The target is a deazaflavin-dependent oxidoreductase of the nitroreductase family, from Micrococcales.

Target sequence: MWNVCRSEIASIGVNNDVTTALHRSQLIDLTTTGRRSGLPRRIEIFLHDEDGVLFITGMPRRDRTRDWIHNITADPHVIVHLKQGIHADVPATARVITDPHEARPLIEAAARRWRRDDVDEMIAHSPLIVLTPATPPAA

Starting minibinder sequence: MSDNEIAYAEFVADFRNEYRDSPKAMKLLKKIGKELLKKIEKLTSKELQKAYNEGSEKIDKEQ

The predicted pose of the binder on its target:
Amino acid sequence: MWNVCRSEIASIGVNNDVTTALHRSQLIDLTTTGRRSGLPRRIEIFLHDEDGVLFITGMPRRDRTRDWIHNITADPHVIVHLKQGIHADVPATARVITDPHEARPLIEAAARRWRRDDVDEMIAHSPLIVLTPATPPAA
Amino acid sequence: MSDNEIAYAEFVADFRNEYRDSPKAMKLLKKIGKELLKKIEKLTSKELQKAYNEGSEKIDKEQ
Repeated sequence: MWNVCRSEIASIGVNNDVTTALHRSQLIDLTTTGRRSGLPRRIEIFLHDEDGVLFITGMPRRDRTRDWIHNITADPHVIVHLKQGIHADVPATARVITDPHEARPLIEAAARRWRRDDVDEMIAHSPLIVLTPATPPAA
Repeated sequence: MSDNEIAYAEFVADFRNEYRDSPKAMKLLKKIGKELLKKIEKLTSKELQKAYNEGSEKIDKEQ
């Protein structure tokens, strides 16, 4: 009986689709290509999901651009490594968002989650990328 | 995860990604992180921003 319960729990985990698992706000690893080295750079970062839009942002900072933004600007092909619940490596294309009109709905979603009211500062000085997962070949 | 836990995780990851190669920064992050976790239920974005700014300034100044 206990083994059956453990089997059902494992089956529930196996039944989770990678696509479904990808669309949860969660801690991930992200692999970018180092701008200078050309070598893979794997970092830990928080993935946001807002109404099916996958994005990554961070604290507003006026004095520099993040290294991972530089890497993505040079080569937008990344790998999303899911590691909470399901472990999966998902190729994706990253797009850096600099247009304040496009940024606002995503930044507002992050600001609501973080209970921040400095949305204009975040739009101006926070990093922001949108991730588009690569479509797997049809099976 | 609660919203405060998400904000905390974002702070930790953000700082680590910029200062990973500094053992001093990683030690500072561990100390800051422990203090923020003690008040996770009451954690505010102002506290997170202040911690990020002060931590980064301390490390940048020492380099």

Every structure and binding verdict here is a computed prediction, not a measurement.

## Step 1: Ala13, Leu48, Gln49

The predicted effect of Ala13→Asn, Leu48→Val and Gln49→Ile on binding is detrimental. Asn13 rests against target Glu44, but the shorter Val48 nearly loses target Met59, and binder Phe11 slips off it too. Ile49 touches that methionine but cannot make glutamine's hydrogen bonds to the target's Arg116 and Pro60 backbone. These losses probably outweigh the gains, and the starting design stays.

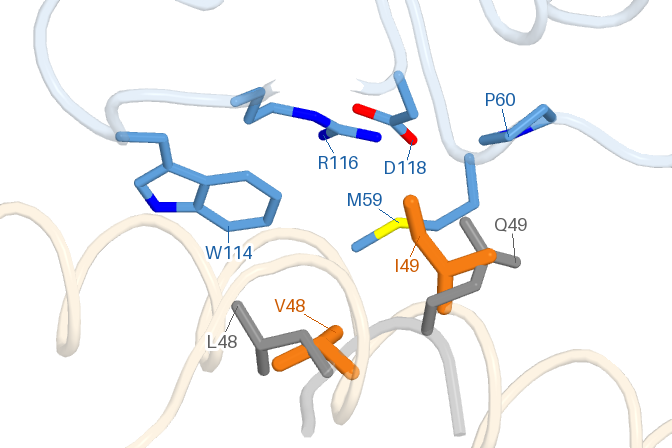
Gln49→Ile and Leu48→Val, with old side chains gray, new ones orange and target residues, including Met59, Pro60 and Arg116, blue. Throughout, dashed lines are the polar contacts of just the one model drawn; the discussion ignores those that don't recur across predictions.

## Step 2: Asn17, Asp60

As for Asn17→Phe and Asp60→Glu, the design is predicted to bind far worse and has no reliable placement. Asn17 had touched target Ile43 and hydrogen-bonded to the backbone of target Glu44, a bond that a phenyl ring cannot supply. This seems the likelier cause, since Glu60 retains the charge that paired Asp60 with target Arg61.

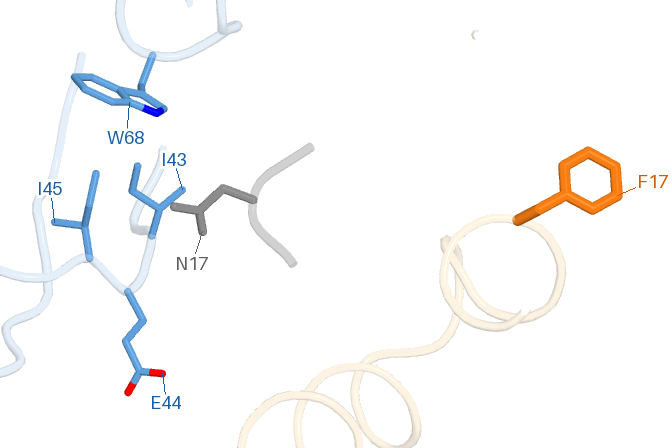
Asn17→Phe, laid onto the earlier pose beside target Ile43, Glu44 and Ile45.

## Step 3: Asn4, Glu10

For Asn4→Ala and Glu10→Phe, the computed binding verdict is unfavorable. Phe10 keeps glutamate's contact with target Trp114 and adds target Phe46, while Ala4 gives up a hydrogen bond to target Arg115. Either the lost bond or the bulky ring could be responsible.

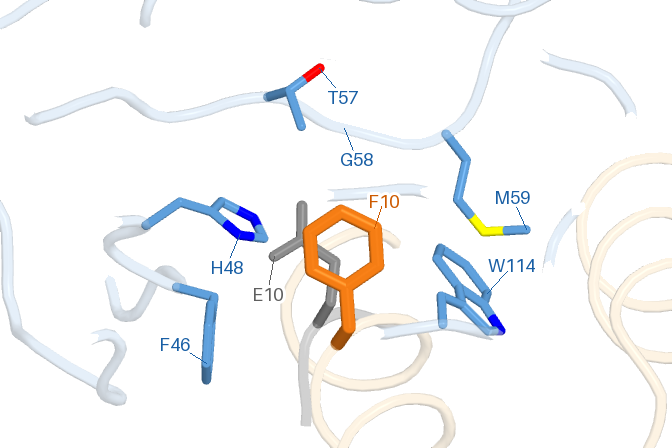
Glu10→Phe near target Phe46 and Trp114.

## Step 4: Ile6, Glu10

The binder carrying Ile6→Met and Glu10→Thr outperforms the starting design in predicted binding. Met6 lies against target Phe46, though without isoleucine's contact with target Arg113, and Thr10 still meets target Trp114. The contacts alone do not explain the gain, but a small, neutral residue may be cheaper to bury beside an aromatic ring than a carboxylate. Both replacements are kept.

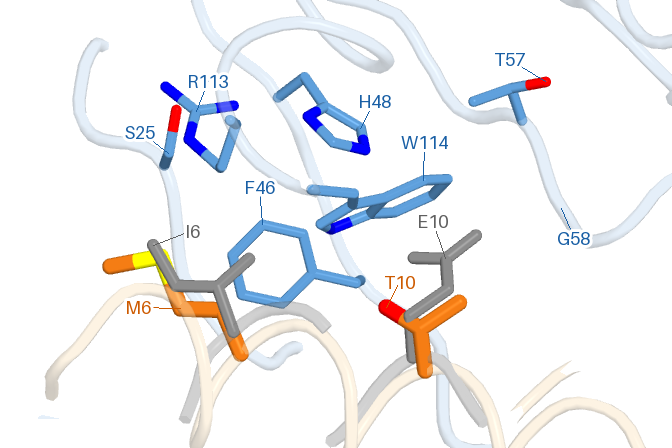
Glu10→Thr and Ile6→Met with target Phe46, Arg113 and Trp114.

## Step 5: Asp14, Gln49

The effect of Asp14→Gly and Gln49→Leu on modeled binding is severely detrimental, leaving no trustworthy pose. Asp14 had formed a salt bridge with target Arg66 and a hydrogen bond to the backbone of target Met59. Glycine removes the carboxylate and tends to loosen helices, while leucine lacks the amide that bonded to target Pro60 and Arg116. Two neighboring anchors are probably lost at once.

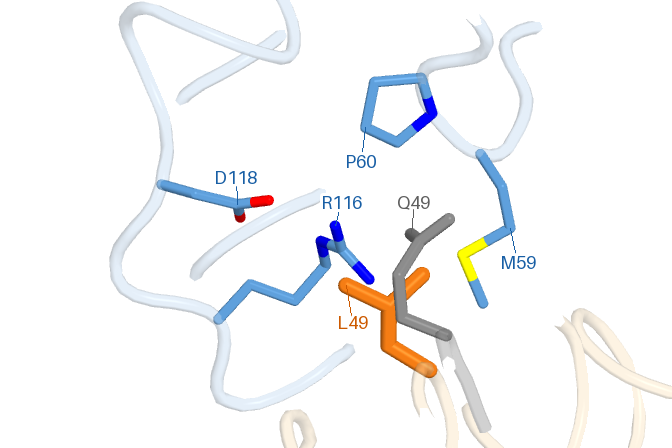
Gln49→Leu beside target Met59, Pro60 and Arg116.

## Step 6: Asp3, Ala9, Ala13

As for Asp3→Lys, Ala9→Ile and Ala13→Leu, the design ends up with better predicted binding. Lys3 retains contact with target Arg113, reaches target Arg115 and hydrogen-bonds to the backbone of target Arg112. Leu13 settles against target Glu44 and Ile45, which alanine only grazed, while Ile9, like alanine before it, hardly reaches target Leu27. Longer reach at positions 3 and 13 plausibly helps, and all three replacements are carried forward.

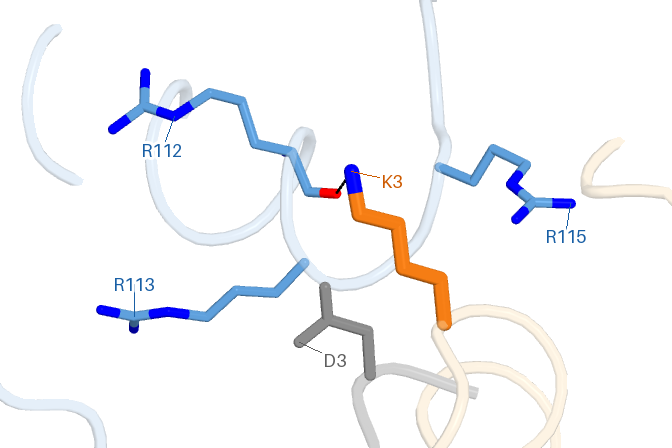
Asp3→Lys with target Arg112, Arg113 and Arg115.

## Step 7: Leu13, Glu18, Tyr52

For Leu13→Phe, Glu18→Arg and Tyr52→Asp, the predicted verdict is strongly unfavorable, with no dependable pose. Glu18 had paired with target Arg64 and lain against target Arg66, so arginine here probably meets repulsion. Asp52 lacks the ring that covered target Met59 and Arg61, and Phe13 may crowd the strand that leucine fitted.

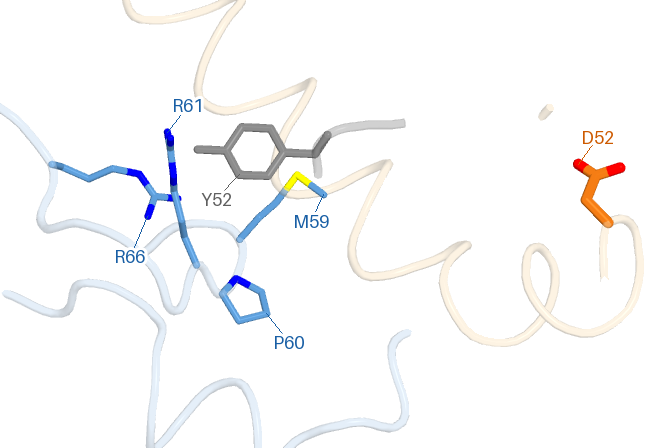
Tyr52→Asp, laid onto the earlier pose near target Met59, Arg61 and Arg66.

## Step 8: Gln49, Ser56

The binder carrying Gln49→Trp and Ser56→Tyr falls far below the best design so far in computed binding. Trp49 touches target Met59 and Arg116, and Tyr56 leans on target Arg61, which serine only brushed. However, both Gln49 hydrogen bonds disappear, as does one between binder Tyr19 and target Arg61. Added bulk appears to be a poor substitute for these polar links.

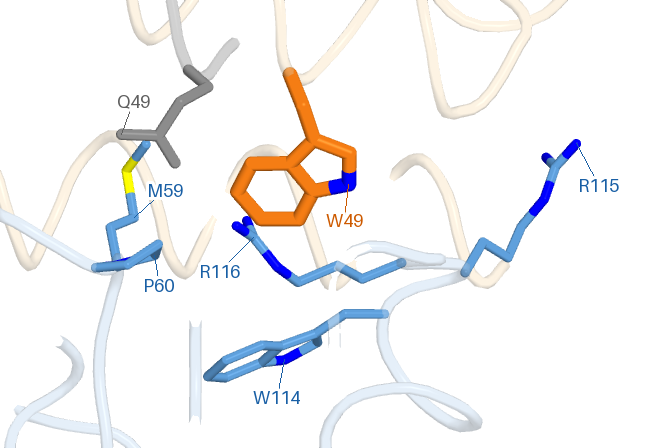
Gln49→Trp among target Met59, Pro60 and Arg116.

## Step 9: Lys3, Asn4, Asn17

The predicted effect of Lys3→Tyr, Asn4→Glu and Asn17→Leu is highly detrimental, and the binder cannot be placed with confidence. Asn4 had only skimmed target Arg115, but Lys3 and Asn17 had bonded to the target backbone at Arg112 and Glu44. Replacing both may release the binder's first helix at either end.

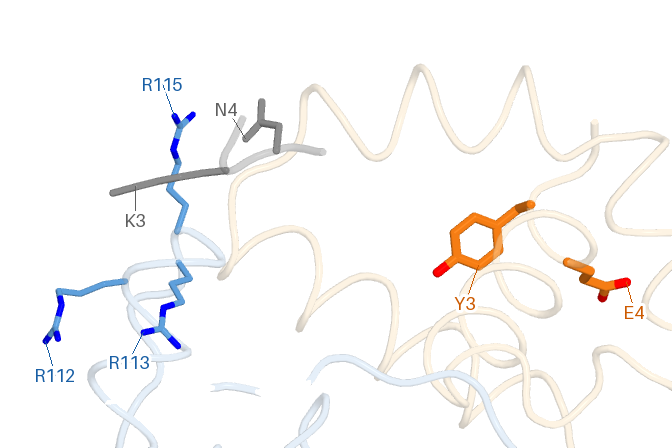
Lys3→Tyr and Asn4→Glu, laid onto the earlier pose by target Arg112, Arg113 and Arg115.

## Step 10: Phe11, Glu18

As for Phe11→Asp and Glu18→Lys, binding is expected to be far worse, and no convincing pose emerges. Asp11 puts a charge where phenylalanine made a nonpolar contact with target Met59. Lys18 turns a salt-bridge partner of target Arg64 into a like charge. Either mismatch could account for the decline.

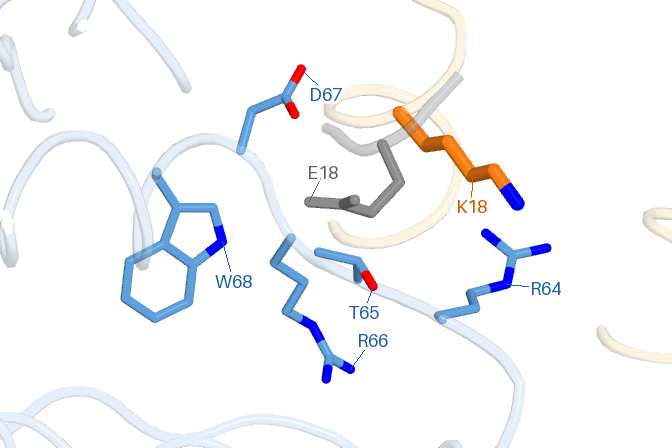
Glu18→Lys near target Arg64, Arg66 and Asp67.

## Step 11: Arg20, Gln49

For Arg20→Lys and Gln49→Leu, the modeled binding verdict is sharply unfavorable. Lys20 preserves arginine's hydrogen bond to the backbone of target Arg42. Leu49 keeps only the contact with target Met59, losing target Pro60 and Arg116, and binder Tyr19 again loses its bond to target Arg61. Because the change at position 20 is conservative, suspicion falls mainly on the missing glutamine amide.

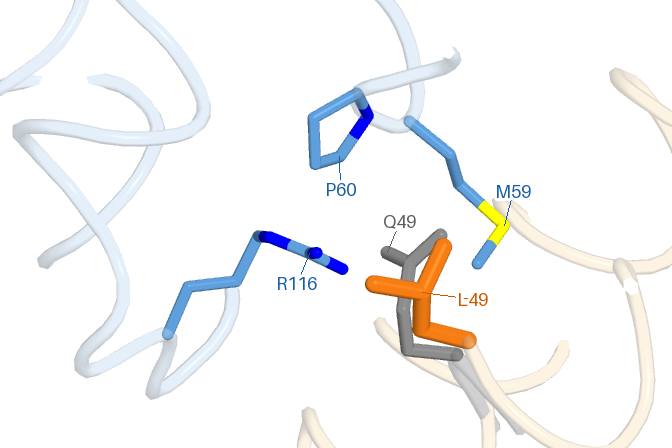
Gln49→Leu with target Met59, Pro60 and Arg116.

## Step 12: Asn4, Glu18

The binder carrying Asn4→Gln and Glu18→Tyr is predicted to bind far less well than the best design so far. Gln4 finds no lasting partner. Tyr18 touches target Arg61, Arg64 and Arg66, but offers Arg64 a hydrogen bond in place of a salt bridge, and binder Phe11 leaves target Met59. The arginine cluster seems to prefer a negative charge to a broad ring.

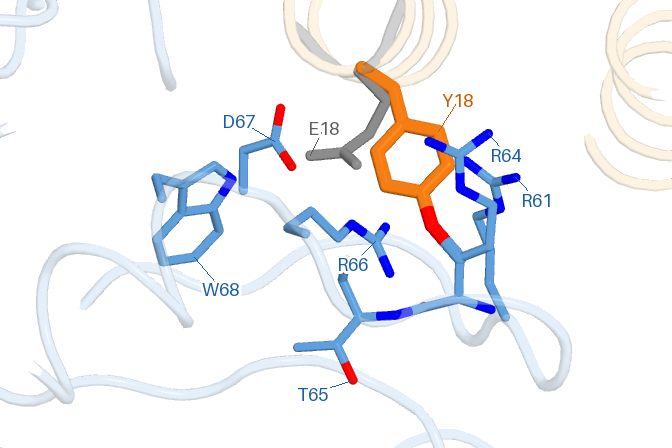
Glu18→Tyr among target Arg61, Arg64 and Arg66.

## Step 13: Asn4, Asn17

The computed effect of Asn4→Trp and Asn17→Ser on binding is strongly detrimental. Trp4 gains a fuller contact with target Arg115, but neighboring Lys3 loses target Arg112 and Arg113. Ser17 still touches target Ile43 yet makes no bond to the backbone of target Glu44, perhaps because it is too short. Polarity alone may not suffice at position 17.

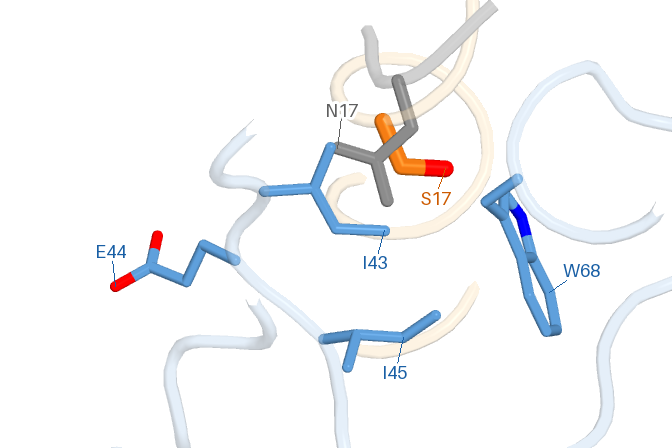
Asn17→Ser beside target Ile43, Glu44 and Ile45.

## Step 14: Met6, Gln49

As for Met6→Ile and Gln49→Lys, predicted binding ends up far worse, without a credible pose. In the best design so far, Met6 spans target Phe46, Arg113 and Trp114, which the branched isoleucine may do less well. Lys49 cannot accept a hydrogen bond from target Arg116 and probably repels it.

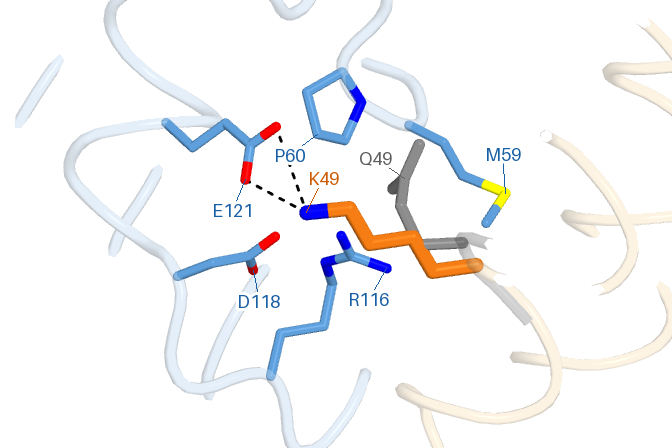
Gln49→Lys near target Met59, Pro60 and Arg116.

## Step 15: Glu18, Ile32

For Glu18→Asp and Ile32→Leu, the predicted binding verdict is favorable. Glu18 had paired with target Arg64 and bonded to the backbone of target Asp67, close to that residue's negative charge. The shorter Asp18 instead forms salt bridges with target Arg61 and Arg66, and binder Ser56 gains a hydrogen bond to the same Arg61. Better charge placement is the likely explanation, although position 32, which has no stable target contact before or after, could contribute indirectly. Both replacements are kept.

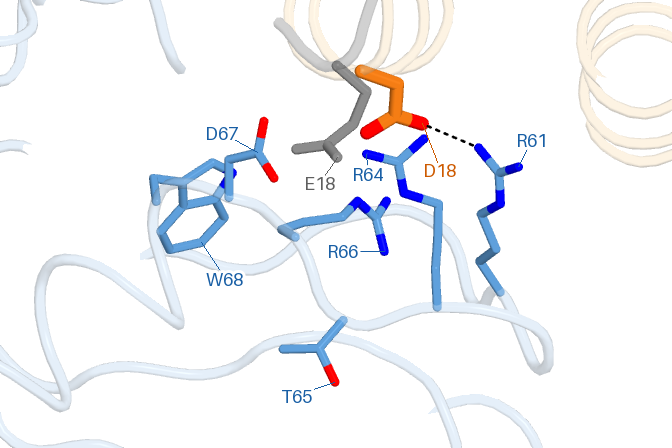
Glu18→Asp with target Arg61, Arg64, Arg66 and Asp67.

## Step 16: Asp18, Asp60

The binder carrying Asp18→Tyr and Asp60→Trp greatly underperforms the best design so far in predicted binding, and its placement is uncertain. Both aspartates had formed salt bridges with target Arg61, and Asp18 also with target Arg66. Large neutral rings presumably cannot replace that attraction.

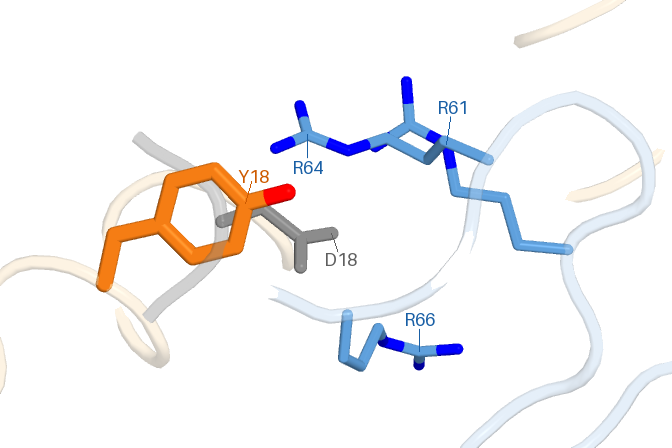
Asp18→Tyr, laid onto the earlier pose beside target Arg61, Arg64 and Arg66.

## What the predictions favor

The best design overall comes from step 15 and is predicted to bind far better than the start. It carries Asp3→Lys, Ile6→Met, Ala9→Ile, Glu10→Thr, Ala13→Leu, Glu18→Asp and Ile32→Leu.

Final sequence: MSKNEMAYITFVLDFRNDYRDSPKAMKLLKKLGKELLKKIEKLTSKELQKAYNEGSEKIDKEQ

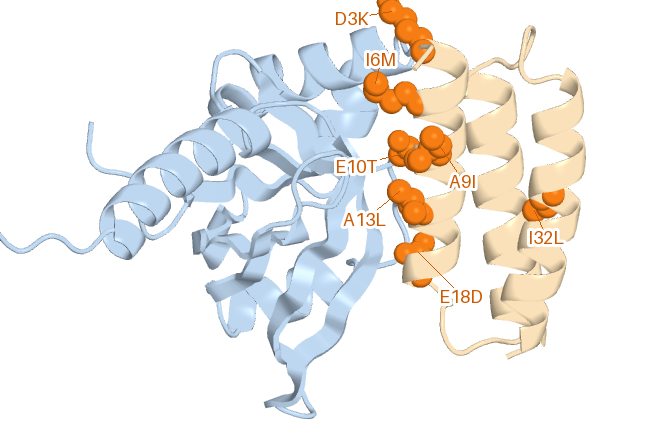
The final complex, with the target pale blue, the binder pale orange and side chains that differ from the start as orange spheres.

Because replacements always come in groups, the preferences of single positions are inferred. The predictions favor a binder that meets target Arg61 and Arg66 with aspartates at positions 14, 18 and 60. They also favor side chains that hydrogen-bond to the target's backbone, notably the amides of Asn17 and Gln49, along with Lys3 and Asp14.

Close packing supports these polar anchors. Binder Met6, Ala7 and a small, neutral Thr10 cover the target's Phe46 and Trp114 patch, Leu13 lies along target Glu44 and Ile45, and binder Phe11 and Tyr52 rest on target Met59.

The predictions argue against positive or aromatic residues at binder position 18, acids in place of the rings at 11 and 52, and trading the amides at 17 and 49 for side chains that lose their hydrogen bonds, even when these offer more surface.